# Swapping residues in a minibinder for an M20/M25/M40 metallo-hydrolase

The target is an M20/M25/M40 family metallo-hydrolase from Acidithiobacillus ferrianus.

Target sequence: MSCNIIGIVTGALGQRWFDVSILGEEAHAGPTPIILRRDALLAAADIVAEVRAIAENYAPDSRGTVGYLEVFPNSRNVIPGKVKLSIDFRARDQETLDAMSLDLRSRCLRDEVSFNVKISLNEVVNFKPQDFNESLVNEVRASADKCGYSNQEIVSGAGHDAVYLAGITPAAMIFIPCKDGLSHNELESISVDHAEAGCNVLLKTVISLAGGNS

Starting binder: GPPYVPIEEMDKEAAEIAYRILKERGLLVLLFPDKNSEYPGRWIVVYISPDADEADVERVKEVLER

Here is the predicted structure of the unmutated complex.
Amino acid sequence: MSCNIIGIVTGALGQRWFDVSILGEEAHAGPTPIILRRDALLAAADIVAEVRAIAENYAPDSRGTVGYLEVFPNSRNVIPGKVKLSIDFRARDQETLDAMSLDLRSRCLRDEVSFNVKISLNEVVNFKPQDFNESLVNEVRASADKCGYSNQEIVSGAGHDAVYLAGITPAAMIFIPCKDGLSHNELESISVDHAEAGCNVLLKTVISLAGGNS
Amino acid sequence: GPPYVPIEEMDKEAAEIAYRILKERGLLVLLFPDKNSEYPGRWIVVYISPDADEADVERVKEVLER
Repeated sequence: MSCNIIGIVTGALGQRWFDVSILGEEAHAGPTPIILRRDALLAAADIVAEVRAIAENYAPDSRGTVGYLEVFPNSRNVIPGKVKLSIDFRARDQETLDAMSLDLRSRCLRDEVSFNVKISLNEVVNFKPQDFNESLVNEVRASADKCGYSNQEIVSGAGHDAVYLAGITPAAMIFIPCKDGLSHNELESISVDHAEAGCNVLLKTVISLAGGNS
Repeated sequence: GPPYVPIEEMDKEAAEIAYRILKERGLLVLLFPDKNSEYPGRWIVVYISPDADEADVERVKEVLER
């Protein structure tokens, strides 16, 4: 996809983040028979896989990520007695986020039995999904079309200041695709042509609302 | 009614160009780094409706300055 596509942002994914603590029993790897183990890291591995499986069950707009994992005592010859990890769920609507969270809690309860561990699940972020103003989104799309720019509607999977603004005022978001979608590793200037395209869409939207809405 | 704000998010250089273009066209615009963006180096250009009062503008600035 080239950098000449105007992104018409219709909303942003909601987010629910969890801190997880898994408590098993630290034990030496040699003398401890498998059936007696309370392996916190094995339980964590199951949860990591389940986070991905939960997100896939609610495709295509859902995300599930374990981005942090810490093992105690983190020693080659020791069955870990404790693991900490983070979970980041994102989804397009609150019902889906709630379902993903329930699926996670259900899996954790089964893992406590299966691995004979204790699992503490602490929610640390609950940001609701956001829809941008439908009338403004429609005007932005019409303006991009009238300008002759290729465009597509997108739902943002990431945080933006515009999401916070949508909570206090009618808002829409025009996204100018650039190096983030085309694999540049350093901050690279977007061309004057891309900046002008964004401006033209905004200007036409403002003019349409002023002239056509009164 | 509340102010109308169509918002653009861009890298810094594009945002500075857009800001200058819109300001030269007589629009009330604000330029801020997008501190809540998960992408590095993103900036935001915010159009402020002429119907906005000072309290509306300050609320928008407060959000953008977090």

Every structure and every change in binding here is a computer prediction, not a measurement.

## p.Glu9Asp, p.Asp11Glu and p.Lys12Arg

Do these binder swaps help or hurt predicted binding? They hurt badly, so the starting design remains our reference.

Glu9 originally hydrogen-bonds to target His160 and pairs its backbone with target Ile174, while Asp11 and Lys12 make no lasting contact. Although every charge is preserved, the new design cannot be placed reliably, leaving no contacts to explain the loss.

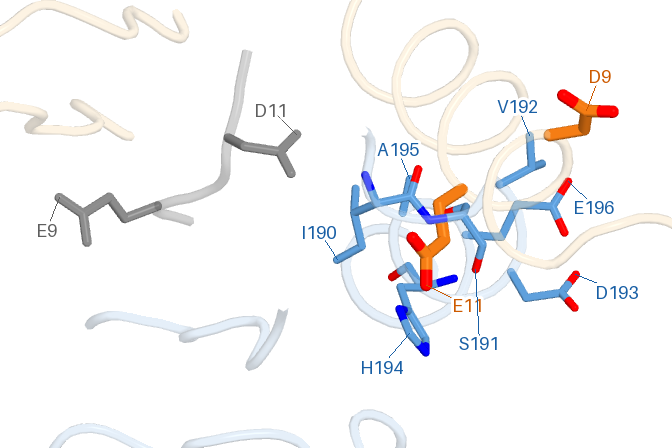
Binder swaps p.Glu9Asp and p.Asp11Glu are overlaid on the earlier pose near target Ile190 to Glu196, with old side chains gray, new ones orange and target residues blue. Only one of the repeated predictions is pictured each time, with dashes for its possible hydrogen bonds; a bond that most other predictions lack is treated as absent in the text.

## p.Arg42Ala and p.Leu64Ile

Is binding expected to be better after this pair? No, it is far worse, and the reference stays.

Arg42, in the binder's third strand, only grazes target Ile176 and Cys178. Leu64, in its second helix, rests against target Asp161 and Leu165. With alanine and isoleucine there, no trustworthy pose emerges, and we cannot tell which swap is responsible.

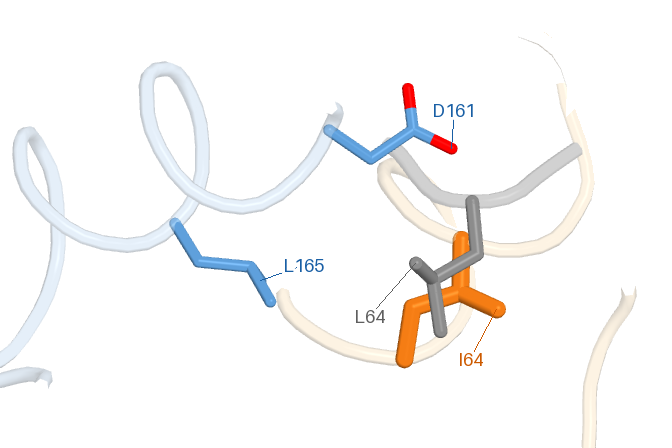
Binder swap p.Leu64Ile appears with target Asp161 and Leu165.

## p.Tyr4Gly and p.Glu8Met

Where does this design land relative to the reference? Far above it in predicted binding, so both swaps carry forward.

Gly4, in the binder's opening loop, gives up tyrosine's contacts with target Leu136 and Leu209. In the first strand, Met8 keeps glutamate's contacts with target Ile174, Gly198 and Leu202 and adds Cys199. Binder Glu9 also gains a backbone hydrogen bond to target Ile176. Removing a charge from a greasy patch plausibly helps, though neither swap is tested alone.

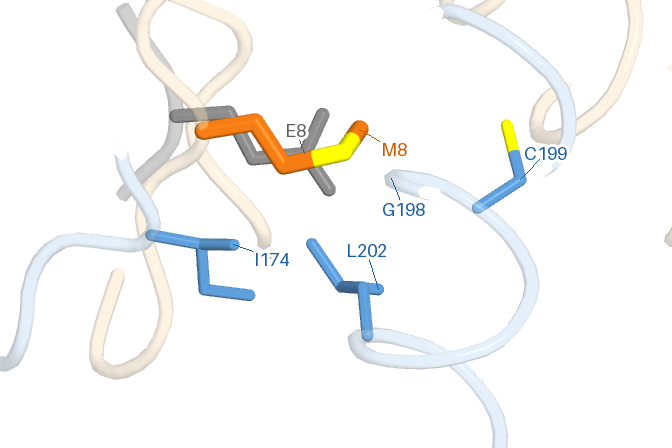
Binder swap p.Glu8Met appears with target Ile174, Gly198, Cys199 and Leu202.

## p.Pro6Ala, p.Glu9Lys and p.Tyr47Val

Up, down or flat: where does modelled binding go? Sharply down, and we keep the reference.

Ala6 loosens proline's hold on target Leu202, and Val47, in the third strand, keeps target Leu202 but loses Val206. Lys9 trades the hydrogen bond to target His160 for a salt bridge with Asp161, while binder Asp11 and Glu13 lose target Lys179. Thinner hydrophobic packing may contribute, but the swaps cannot be separated.

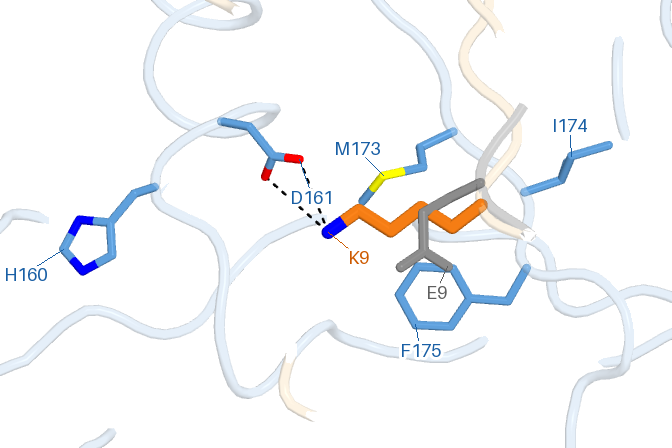
Binder swap p.Glu9Lys appears with target His160, Asp161 and Met173 to Phe175.

## p.Val5Tyr, p.Glu13Lys and p.Arg59Met

What predicted change follows? None, so the reference stands.

Tyr5, in the first strand, adds contacts with target Leu165 and Thr169 and a backbone bond to Pro170. Met59, in the second helix, spreads from target Ile168 onto Leu165 and Thr169. Lys13 switches salt-bridge partners from target Lys179 to Glu188. However, binder Ile7, Val46 and Leu64 lose target Leu165, so the packing may simply be redistributed.

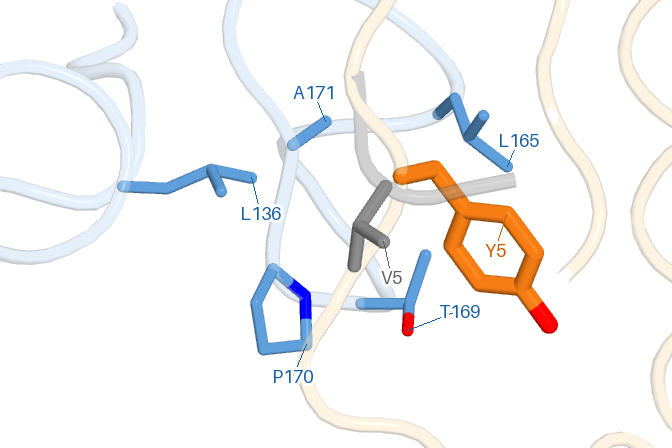
Binder swap p.Val5Tyr appears with target Leu136, Leu165 and Thr169 to Ala171.

## p.Gly4Tyr, p.Val5Leu and p.Pro6Ile

If we can afford only designs that improve predicted binding, does this one qualify? It does: binding goes up, and this becomes the reference.

The restored Tyr4 lies against target Leu136, Pro170 and Leu209, where glycine merely brushed Pro170. Leu5 adds contacts with target Leu165, Thr169 and Ala171, plus a backbone bond to Pro170. Ile6 meets target Leu202, as proline did. Together they probably cover more hydrophobic surface and extend the strand pairing, though none earns individual credit.

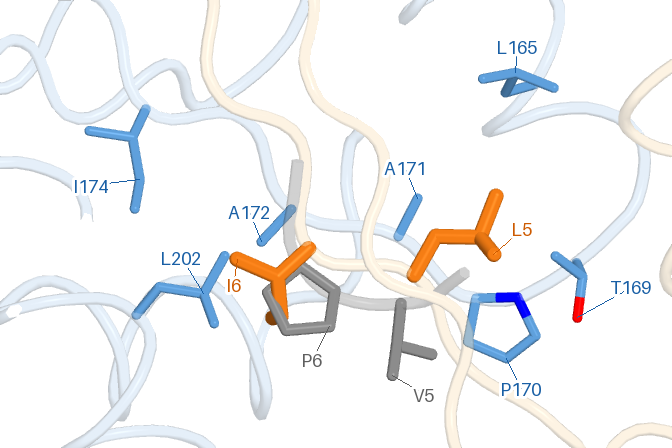
Binder swaps p.Val5Leu and p.Pro6Ile appear with target Leu165, Thr169 to Ala172, Ile174 and Leu202.

## p.Met8Leu, p.Glu9Asp and p.Lys12Arg

Do these swaps help or hurt in the model? Neither, and the reference is unchanged.

Leu8 keeps methionine's contacts except target Cys199. The shorter Asp9 loses the hydrogen bond to target His160 but preserves the backbone pairing. Arg12, like lysine, finds no steady partner. Asp9 and Arg12 both featured in the first design's steep drop, so their effect seems to depend on the surrounding sequence.

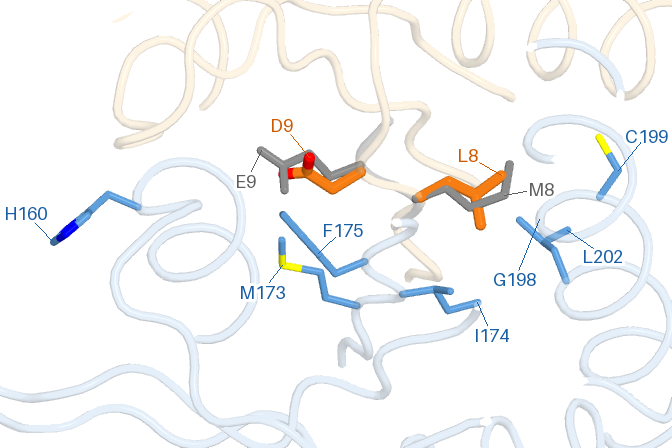
Binder swaps p.Glu9Asp and p.Met8Leu appear with target His160, Met173 to Phe175, Gly198, Cys199 and Leu202.

## p.Met8Leu, p.Glu9Asp and p.Leu28Lys

Is predicted binding better with this combination? No, it is about the same, and we keep the reference.

Leu8 again misses target Cys199, while Asp9 this time keeps the bond to target His160. Binder loop position 28 has no lasting contact as leucine or lysine. Position 8 apparently accepts either hydrophobic side chain.

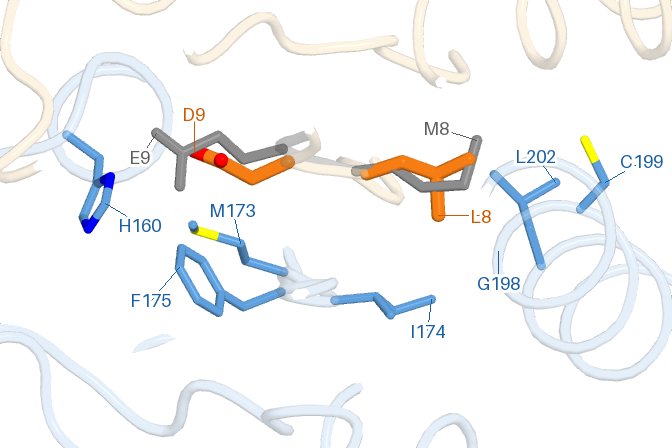
Binder swaps p.Glu9Asp and p.Met8Leu are shown beside target His160, Met173 to Phe175, Gly198, Cys199 and Leu202.

## p.Ile6Thr, p.Asp11Glu and p.Leu64Phe

Where does the prediction place this design? On par with the reference, which stays.

Thr6 still meets target Leu202. The longer Glu11 keeps target Cys178 and adds hydrogen bonds to Ser191 and His194. Phe64 keeps target Leu165 and adds Asp161. Losses elsewhere, including binder Val63's contact with target Tyr164, may offset these additions.

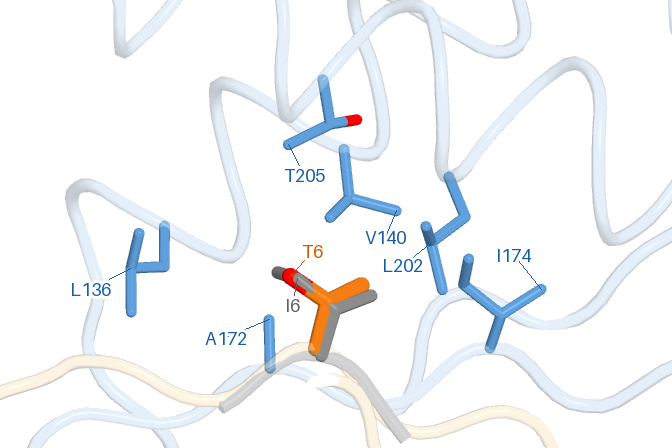
Binder swap p.Ile6Thr appears with target Leu136, Val140, Ala172, Ile174, Leu202 and Thr205.

## p.Ile7Leu, p.Asn36Ala and p.Val60Leu

Does computed binding rise, fall or stay flat? It stays flat, so nothing carries forward.

Leu7 preserves the strand pairing and adds target Met173. Ala36, in a loop, loses asparagine's side-chain hydrogen bond to target Asp161 but bonds to it through the backbone. Leu60, in the second helix, shifts from target Leu165 to Ile168. These look like even trades.

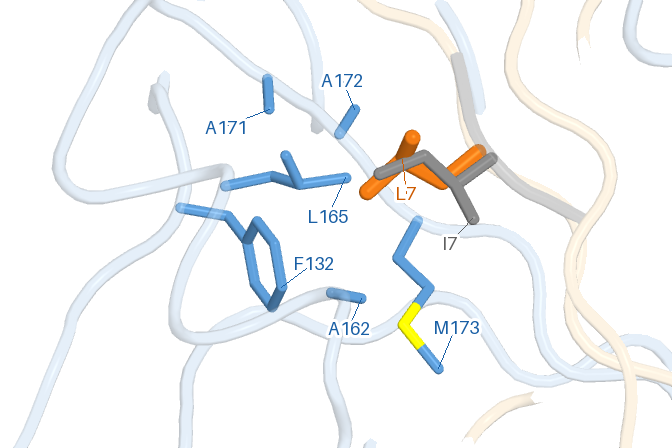
Binder swap p.Ile7Leu appears with target Phe132, Ala162, Leu165 and Ala171 to Met173.

## p.Ala14Leu and p.Val63Leu

What verdict describes the expected effect on binding? Negligible, and the reference holds.

In the first helix, Leu14 adds target His194 to alanine's contact with Ser191, while binder Ala18 loses target Ala195. In the second, Leu63 meets target Tyr164, Leu165 and Ile168, just as valine does. Both sites seem to accept extra bulk without rewarding it.

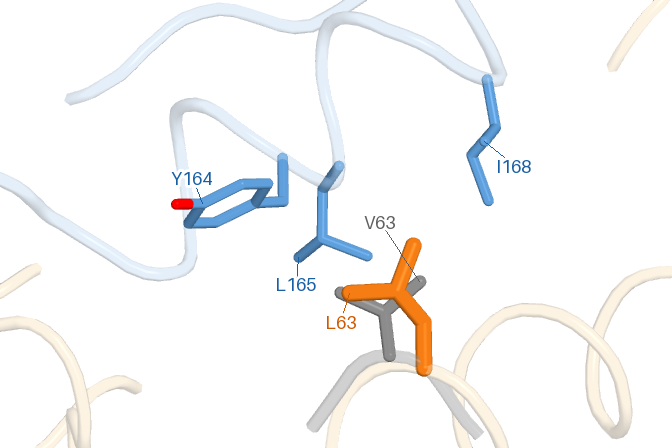
Binder swap p.Val63Leu appears with target Tyr164, Leu165 and Ile168.

## p.Ile6Trp, p.Glu9Pro and p.Leu64Tyr

On a budget reserved for predicted gains, does this design qualify? It does not: binding falls steeply, and the reference stays.

Trp6 reaches beyond target Leu202 to Val140, Ile174 and Thr205, and Tyr64 adds a hydrogen bond to target Ala162's backbone. Pro9, however, loses the bond to target His160 and the backbone pairing with Ile174 and Ile176. Proline has no amide hydrogen to donate, making broken pairing a likely cause, although the two bulky swaps could contribute.

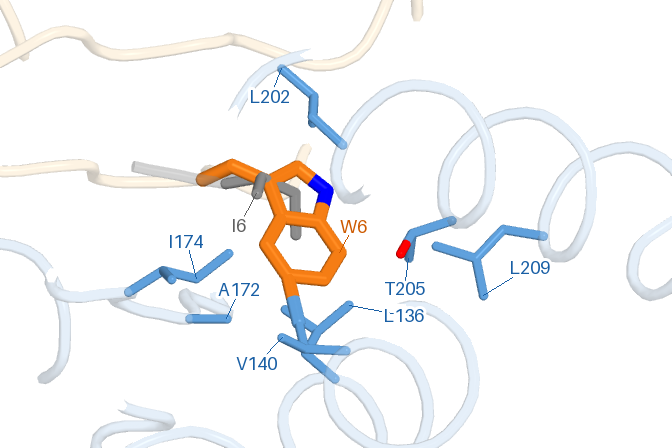
Binder swap p.Ile6Trp appears with target Leu136, Val140, Ala172, Ile174, Leu202, Thr205 and Leu209.

## p.Glu9His and p.Ala14Gly

Does this pair help or hurt modelled binding? Neither, so we keep the reference.

His9 loses the bond to target His160 but retains the contacts with Met173 and Phe175 and the backbone pairing. Gly14 only skims target Ser191, where alanine rests. The acid at position 9 appears dispensable here. Yet the design with Lys9 also kept its pairing and fared badly, so pairing alone guarantees nothing.

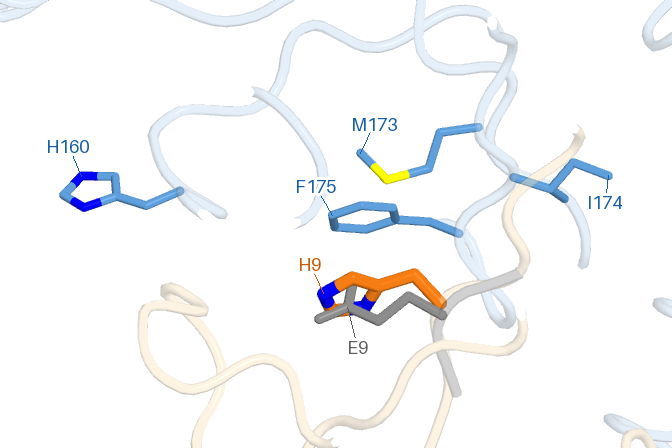
Binder swap p.Glu9His appears with target His160 and Met173 to Phe175.

## p.Asp11Tyr, p.Asp34Tyr and p.Arg42Trp

Is binding predicted to be better with these aromatics? No, it is essentially unchanged, as is our reference.

Tyr11 extends from target Cys178 to Leu187, Ser191 and His194. In a loop, Tyr34 removes a like-charge pairing with target Asp161, but also a hydrogen bond to its backbone. Trp42 lies along target Phe175 to Pro177, losing arginine's bond to Ile176. Binder Lys35 and Asn36 lose their bonds to target Asp161 too, so lost polar contacts may cancel the added packing.

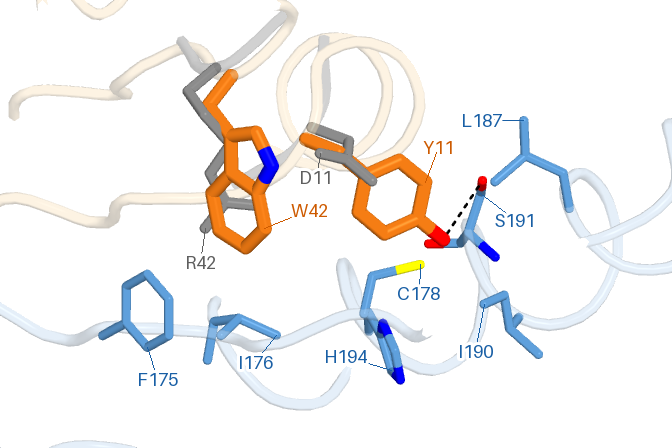
Binder swaps p.Arg42Trp and p.Asp11Tyr appear with target Phe175, Ile176, Cys178, Leu187, Ile190, Ser191 and His194.

## p.Pro3Trp and p.Glu13Asp

Where does this design land in predicted binding? Level with the reference, which remains.

In the opening loop, Trp3 keeps proline's backbone bond to target Thr169 and adds packing against Ile168 and Thr169. In the first helix, Asp13 forms a salt bridge with target Lys179, whereas glutamate only grazes Ser191. These contacts do not explain the flat result.

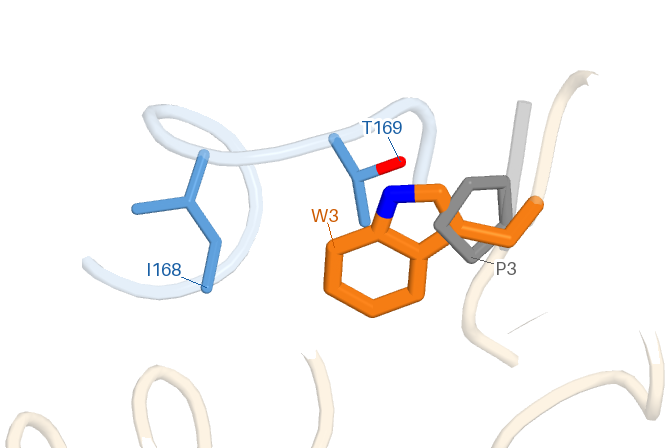
Binder swap p.Pro3Trp appears with target Ile168 and Thr169.

## What does this target want from a binder?

The best design carries p.Val5Leu, p.Pro6Ile and p.Glu8Met, with Tyr4 restored, and is predicted to bind far better than the start.

Its sequence: GPPYLIIMEMDKEAAEIAYRILKERGLLVLLFPDKNSEYPGRWIVVYISPDADEADVERVKEVLER

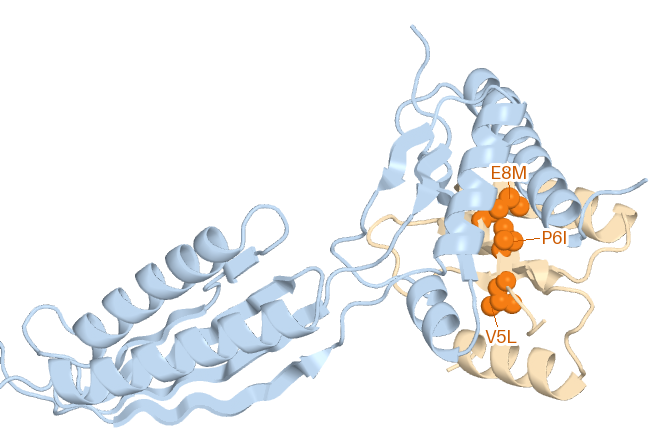
The final complex shows the target in pale blue, the binder in pale orange and side chains that differ from the start as orange spheres.

The predictions favor a binder strand whose positions 5, 7 and 9 pair with the target backbone between Pro170 and Ile176. They favor hydrophobic side chains around it: Tyr4 against target Leu136 and Leu209, Leu5 and Ile7 against target Leu165, and methionine or leucine at 8 against target Ile174 and Leu202. Position 6 also meets target Leu202 and accepts isoleucine or threonine, while position 9 accepts glutamate, aspartate or histidine in the improved design.

Two further patches stay covered throughout the improvements, mostly by nonpolar side chains. Binder Ile21, Leu22, Leu27 and Tyr47 lie along the target helix from Cys199 to Val206, and binder Val60, Val63 and Leu64 gather around target Leu165.

With the caution that swaps come in groups, the predictions favor avoiding a charge at 8, proline or lysine at 9, and shrinking positions 6 and 47 together. Extra bulk or salt bridges at the margins bring no computed gain.